Sequence variants of a minibinder against prephenate dehydratase from Actinomycetes

Target, prephenate dehydratase: MNLPDWRLRLRRLHTLGPAGTNLEAAARDYAERSGPDVDVVLHASIEDAMVDPVVDGTQAIVACAVYPELHTLVFSNLHRLRMVDSFLMPTHNMVLAARGAGQPRTVATHPAPAQLVADRDRTLVTSNAQAAIDCANGLVDGCVTTIVAAERHRLRVVTDFGPVPMIFTVHLLSAP

Starting minibinder, 77 residues: SEERKFFEKYGKYIFDLNIDYEDPEKDAMSAAVFMIFLLMQKGLDKEKYIDIIIDYVLKNKHKKVSLSDIEELIKKS

Structure prediction before any mutation:
């Protein structure tokens, strides 16, 4: 299969960090399928990647349909950001994890999976990885996160919700 | 037009785009509709391909599905 010209020129994908997120996994999968010289850069937010970006057609953003304020990001940047691709990919298993024994009462969660713990006191965070960090640091009793992040922080898996089909989007940074 | 008919029938899957962790078929439908919209921008114009794409994405909802997978599916159809 022949890749389009923009994909052949692609050298760098930007997405939300830290390591262990579904966005990182999706970006690394897309980079591997795009060529040997495509790297992935992780940011504290995708909005941070939009501060003085390279717009020569070699950079792209990887987002997902449930990224908070994705519509604002796209519509504020129409002059230099164009969606060029999308793909379906299953997430890492989503889990409710806890630092201690028993059922966690306070839970950190990204807004997208927050419905999985609607019966808890929820604190919203910007990523599944951040939810696990906040739980491990004692800010909350539990978190909704990926099984990878839960294992990294040595958290106990309370409930395994399994993987979820997720749509990811690729947005080329290119100015006229 | 084909785009208007498409959005009259399938618009609900992308206008309130949320992941339902208890309904993966709805999530997969939203993904399929999103991919069809992108393909329409690239020239997809046959109504029969819409149903073929939806069926394929629903059958493969727990796997990776790319736009190139869909383009290959259409070539075989």

The target site included two largely hydrophobic stretches of strand, one running from Met83 to Pro90 and the other containing Pro165, Met166, Ile167 and Thr169. Target loops contributed Ala65, Val66, Ala112, Pro113 and Val164, and helices contributed Asp29, Arg33, Gln115 and Leu116. All structures, and all gains, losses and neutral results, were computed rather than measured. Each candidate was made from, and compared with, the best design at that point, called the parent sequence. Mutations always refer to the binder.

(1) Leu38Glu replaced a hydrophobic side chain in helix 2 with an acidic one. The starting design could not be placed reliably on the target, so Leu38 had no assignable contacts. The candidate scored below the parent sequence and was dropped. Its placement was also uncertain, leaving no contacts to explain the difference.

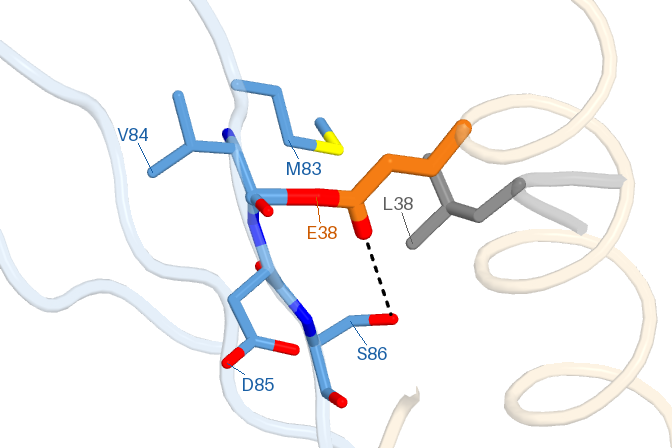
Leu38Glu is shown with target Met83, Val84, Asp85 and Ser86, the old side chain in gray, the new one in orange and target residues in blue. The close-ups each come from a single predicted structure, whose polar contacts are dashed; the discussion ignores those that don't recur across predictions.

(2) Asp27Val and Ser30Lys were made together in helix 2, where neither original residue had defined partners. Predicted binding was greatly improved, and this candidate became the parent sequence. The binder now adopted a credible position, with Val27 against target Pro165, Met166 and Ile167, and Lys30 also against Ile167. This nonpolar patch probably suited valine better than aspartate, whose charge is costly to bury, and the methylene groups of lysine could have extended the cover. The contributions of the two mutations were not separated.

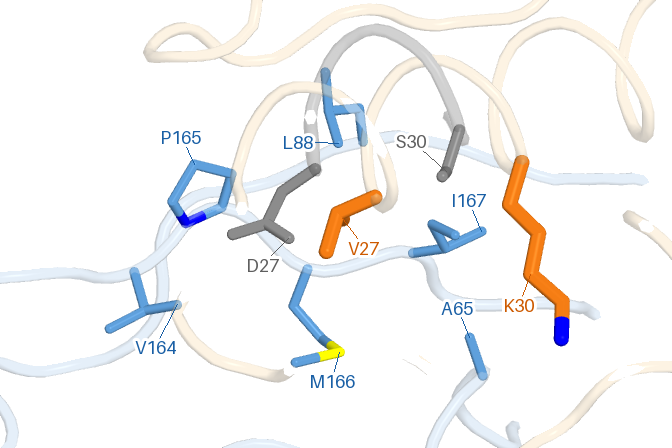
Asp27Val and Ser30Lys are shown with target residues including Pro165, Met166 and Ile167.

(3) Glu22Trp and Lys61Glu altered two loop residues. Glu22 had grazed target Gln115 and Leu116, and Lys61 had marginal contact with target Leu88 and Pro165. The pair reduced predicted binding and was not kept. Trp22 rested against Gln115, while Glu61 had the same faint contacts as the lysine. The bulky indole or the charge reversal may have been unfavorable, but the contacts did not show which.

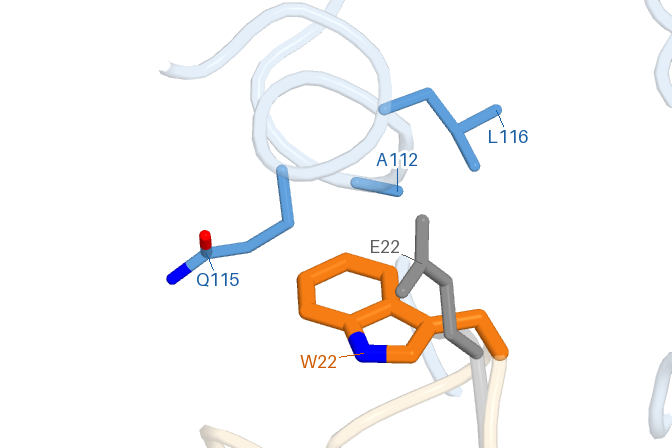
Glu22Trp is shown with target Ala112, Gln115 and Leu116.

(4) Val27Ile and Leu38Tyr enlarged two side chains of helix 2. Val27 had covered target Pro165, Met166 and Ile167, and Leu38 had lain along the target strand from Met83 to Ser86. This candidate scored far below the parent sequence, which was retained. The binder no longer had a reliable placement. One or both positions may have lacked room for a larger residue, since extra bulk on a closely fitted helix can displace its whole face.

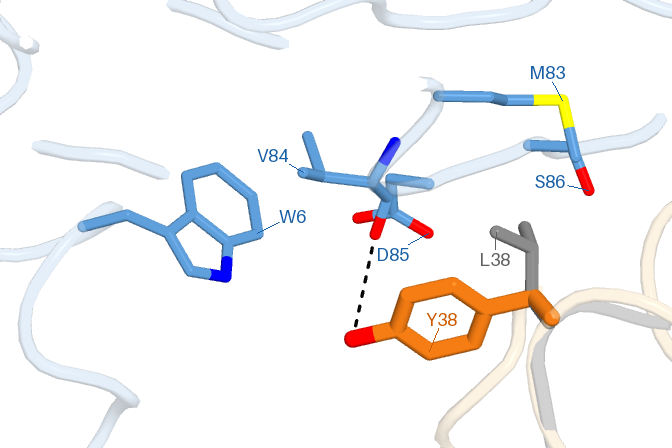
Leu38Tyr is shown with target Trp6 and Met83 through Ser86.

(5) Lys64Glu reversed the charge of a loop residue that had formed a salt bridge with target Asp29 while lying near the positive charge of target Arg33. Predicted binding was sharply reduced, and Lys64 stayed. Glu64 paired with Arg33 but now lay close to the negative Asp29, and binder Tyr21 lost its contact with target Pro113. The two salt bridges thus appeared not to be interchangeable, perhaps because the loop was better positioned when paired with Asp29.

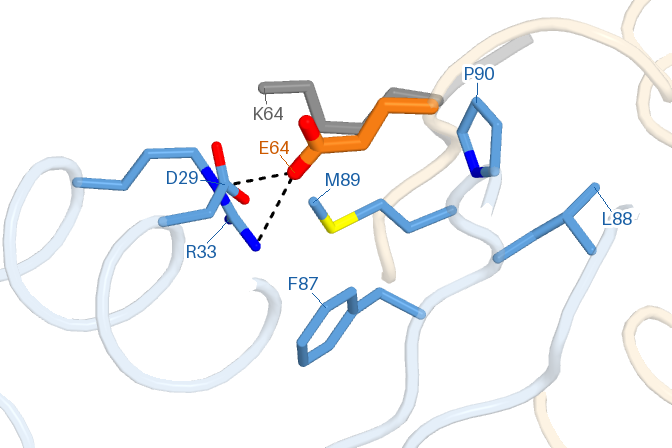
Lys64Glu is shown with target Asp29, Arg33 and Phe87 through Pro90.

(6) Lys30Arg was combined with Lys63Leu. Lys30 in helix 2 had leaned on target Ile167, and Lys63 in a loop had skimmed target Leu88, Met89 and Pro90. The result was a large reduction in predicted binding, so neither mutation was carried forward. The binder shifted on the target, Arg30 only just reached Ile167, and binder Leu38 lost target Val84. Leu63 gained no closer contact than the lysine had made. The broad guanidinium group may have fitted poorly beside Ile167, although removal of Lys63 could equally have been responsible.

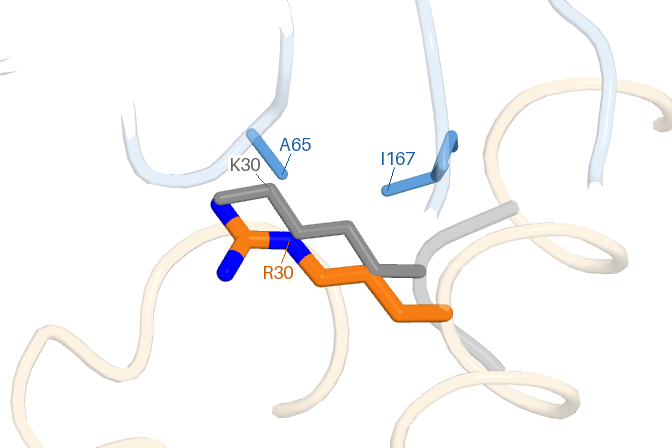
Lys30Arg is shown with target Ala65 and Ile167.

(7) Ile14Leu exchanged isomeric side chains at a position in helix 1 that had no consistent contact with the target. The candidate scored above the parent sequence and replaced it. Leu14 had no stable target partner either, so interface contacts did not explain the gain. Leucine generally favors helices more than the β-branched isoleucine does, and it may have supported the binder's own fold.

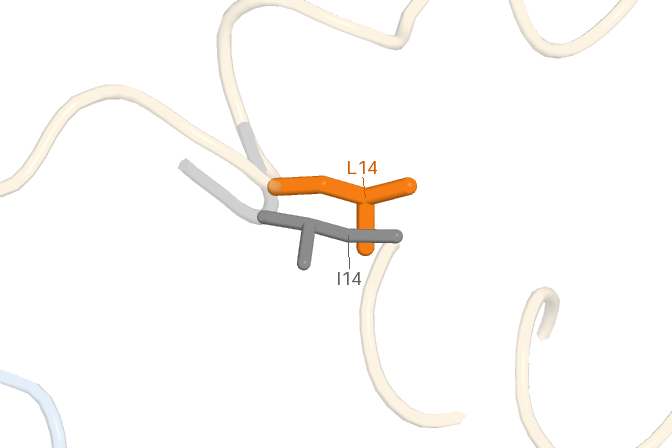
Ile14Leu is shown with no target residue near enough to be drawn.

(8) Tyr21Leu removed an aromatic ring from a loop position that had touched target Tyr67, Ala112, Pro113, Val164 and Met166. Predicted binding was essentially unchanged, and Tyr21 was kept. Leu21 occupied a smaller patch formed by target Val66 and Ala112. A nonpolar side chain seemed able to serve here without the ring, the hydroxyl group or the wider reach of tyrosine.

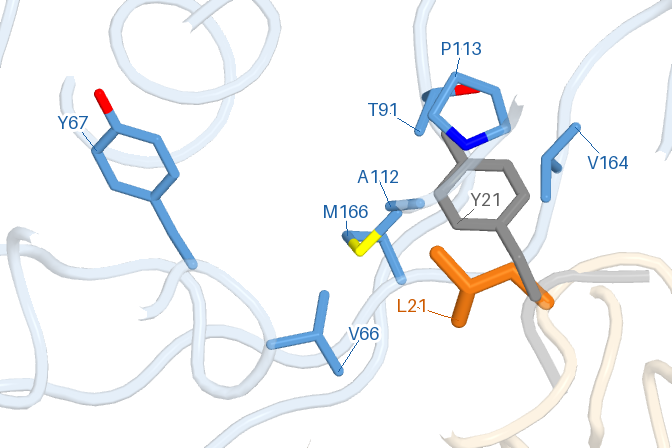
Tyr21Leu is shown with target residues including Val66, Tyr67, Ala112, Pro113, Val164 and Met166.

(9) Met35Leu changed a helix 2 residue that had rested on target Phe87. The candidate scored about level with the parent sequence and was not adopted. Leu35 made only glancing contact with target Ser86, and binder Val27 lost target Met166. Neither lost contact appeared to be essential in this setting.

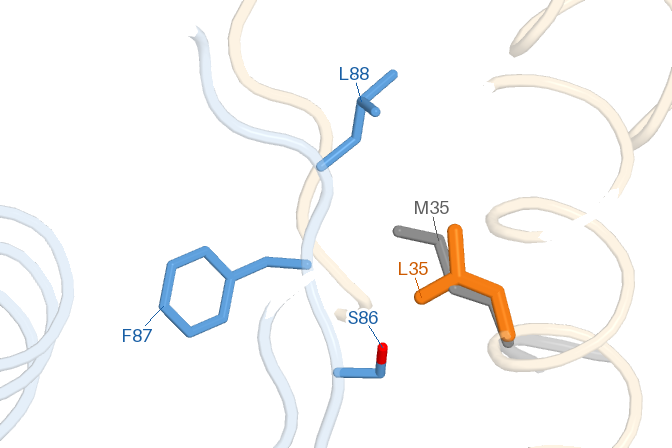
Met35Leu is shown with target Ser86, Phe87 and Leu88.

(10) Ser68Thr added a methyl group to a helix 4 residue that had contacted target Met1. It made no appreciable difference to predicted binding, and the serine remained. Thr68 had no persistent contact with the target. The interaction with the start of the target chain, often a flexible region in proteins, had probably contributed little.

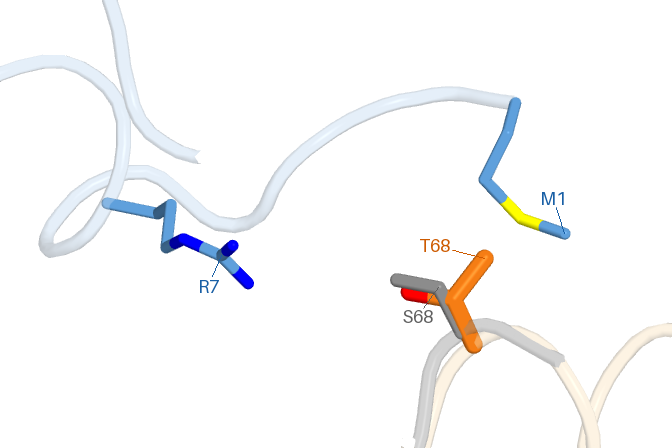
Ser68Thr is shown with target Met1 and Arg7.

(11) Phe34Leu placed a smaller side chain in helix 2, where the ring had lain against target Ala65, Met83 and Ile167. With predicted binding about the same, the parent sequence was retained. Leu34 only brushed target Met83, Ser86 and Ile167. Close aromatic packing therefore seemed dispensable here, at least while the position stayed hydrophobic.

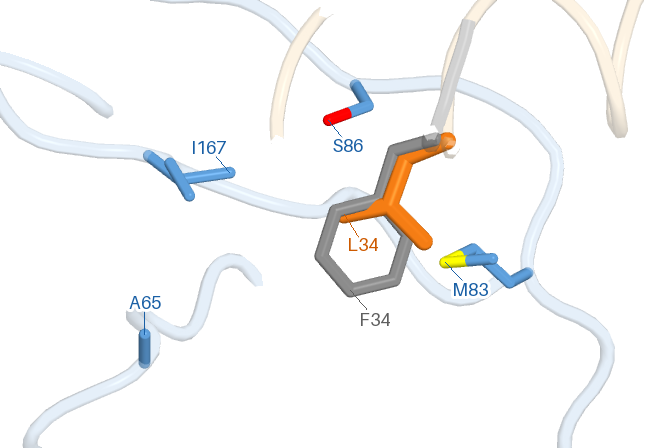
Phe34Leu is shown with target Ala65, Met83, Ser86 and Ile167.

(12) Tyr21Glu and Val27Leu were introduced together. In the loop, Tyr21 had contacted target Tyr67, Ala112, Pro113, Val164 and Met166, and in helix 2, Val27 had sat on target Pro165, Met166 and Ile167. The candidate scored far below the parent sequence and was discarded. Glu21 retained only Met166, and Leu27 only Ile167. A carboxylate was probably ill suited to the nonpolar surface that had accepted tyrosine or leucine. A poor fit of larger residues at position 27 would also agree with candidate 4, but neither candidate tested that position alone.

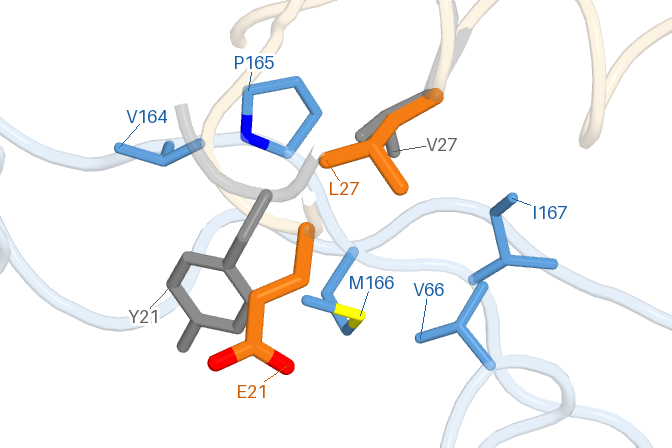
Tyr21Glu and Val27Leu are shown with target Val66 and Val164 through Ile167, with the old binder superimposed on the new pose.

(13) Lys63Tyr put an aromatic residue at the loop position that had lightly touched target Leu88, Met89 and Pro90. Predicted binding was strongly reduced, and the lysine was kept. Tyr63 remained at the fringe of Leu88 and Pro90, while binder Phe34 lost target Ala65. These small changes did not account for the size of the effect. Together with candidate 6, which also removed Lys63, the result suggested that its charge or flexibility mattered more than its direct contacts.

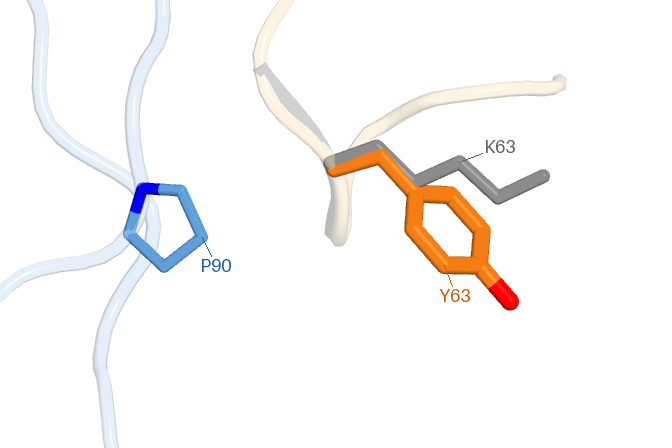
Lys63Tyr is shown with target Pro90.

(14) Glu22Leu replaced an acidic loop residue that, in this parent sequence, had only slight contact with target Gln115. The mutation improved predicted binding and was carried forward. Leu22 settled against target Pro113, Gln115 and Leu116, while binder Phe34 gained target Thr169 and lost Ala65 and Met83. A medium-sized aliphatic side chain probably matched the proline and leucine surfaces better than a carboxylate did. Tryptophan had engaged only Gln115 in candidate 3, so shape may also have mattered, although Lys61Glu confounded that comparison.

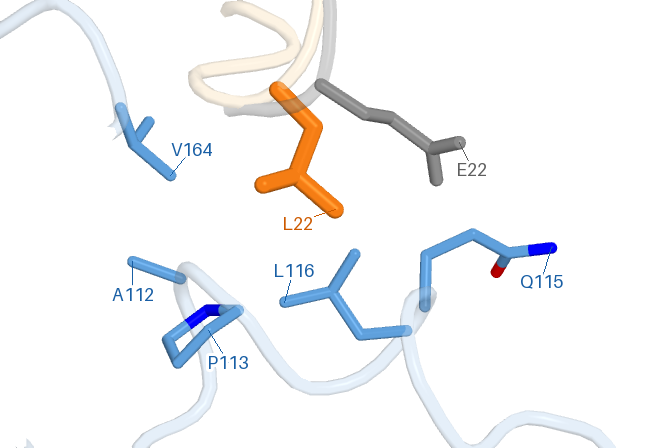
Glu22Leu is shown with target Ala112, Pro113, Gln115, Leu116 and Val164.

(15) Leu17Lys introduced a positive charge at a loop position that had lacked a regular target partner. Predicted binding was effectively unchanged, and the mutation was not retained. Lys17 lay against target Pro68 and His71 and formed a hydrogen bond to target Thr72. The backbone of binder Leu14 also gained a hydrogen bond to His71, and binder Phe34 regained target Ala65. The cost of desolvating and ordering a flexible lysine may have offset these added interactions.

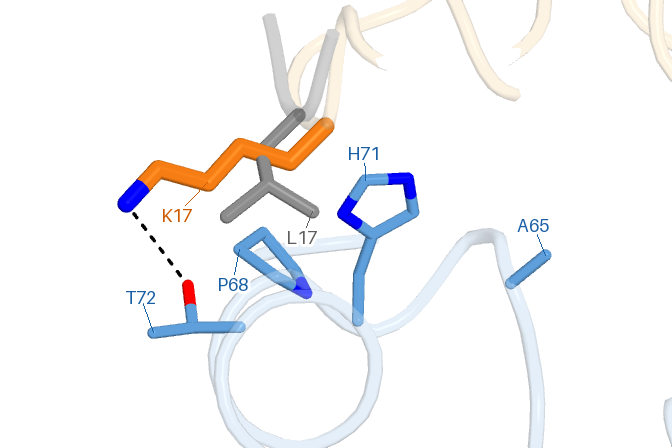
Leu17Lys is shown with target Ala65, Pro68, His71 and Thr72.

The best design of the series was candidate 14, which carried Ile14Leu, Glu22Leu, Asp27Val and Ser30Lys. It scored far above the starting design, and its interface was predicted with confidence.

Final minibinder: SEERKFFEKYGKYLFDLNIDYLDPEKVAMKAAVFMIFLLMQKGLDKEKYIDIIIDYVLKNKHKKVSLSDIEELIKKS

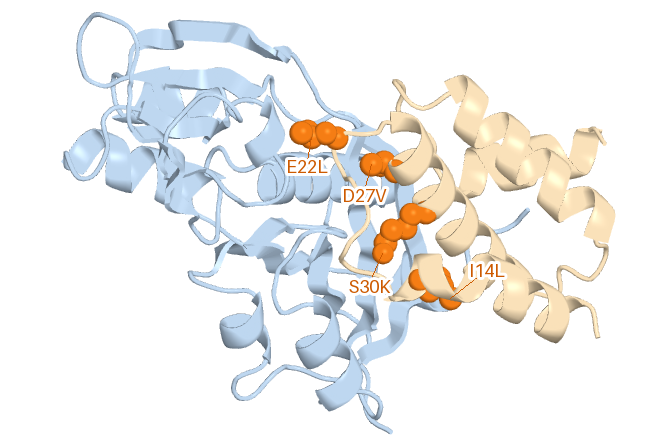
The final complex is shown with the target in pale blue, the binder in pale orange and the side chains that differ from the start as orange spheres.

Overall, the predictions favored a mostly hydrophobic face of helix 2 laid across the target strands. The largest gain came jointly from a compact valine at binder position 27, on target Pro165, Met166 and Ile167, and a lysine at position 30, alongside Ile167. On the same helix, Pro24 met target Pro165, Ala31 met target Leu88 and Ile167, and Phe34 met target Ile167 and Thr169. Binder Met35, Phe37 and Leu38 together covered the target strand from Met83 to Phe87. Leucine was tolerated at positions 34 and 35 but brought no benefit.

In the loop before this helix, the predictions favored tyrosine or leucine at position 21, with Tyr21 finally resting on target Ala65 and Val66, and leucine at position 22, against target Pro113, Gln115 and Leu116. Further along the binder, they favored lysines at positions 63 and 64, the latter paired with target Asp29. Next to these, binder Val65 formed a backbone hydrogen bond with target Leu88, and binder Leu67 contacted target Asp85. Away from the interface, leucine was preferred to isoleucine at position 14.

The predictions argued against glutamate at binder positions 38 and 64 and tyrosine at position 63. Larger residues at positions 27 and 38, glutamate at 21 or 61, tryptophan at 22, arginine at 30 and leucine at 63 were also associated with reduced predicted binding, but each was tested only alongside another mutation.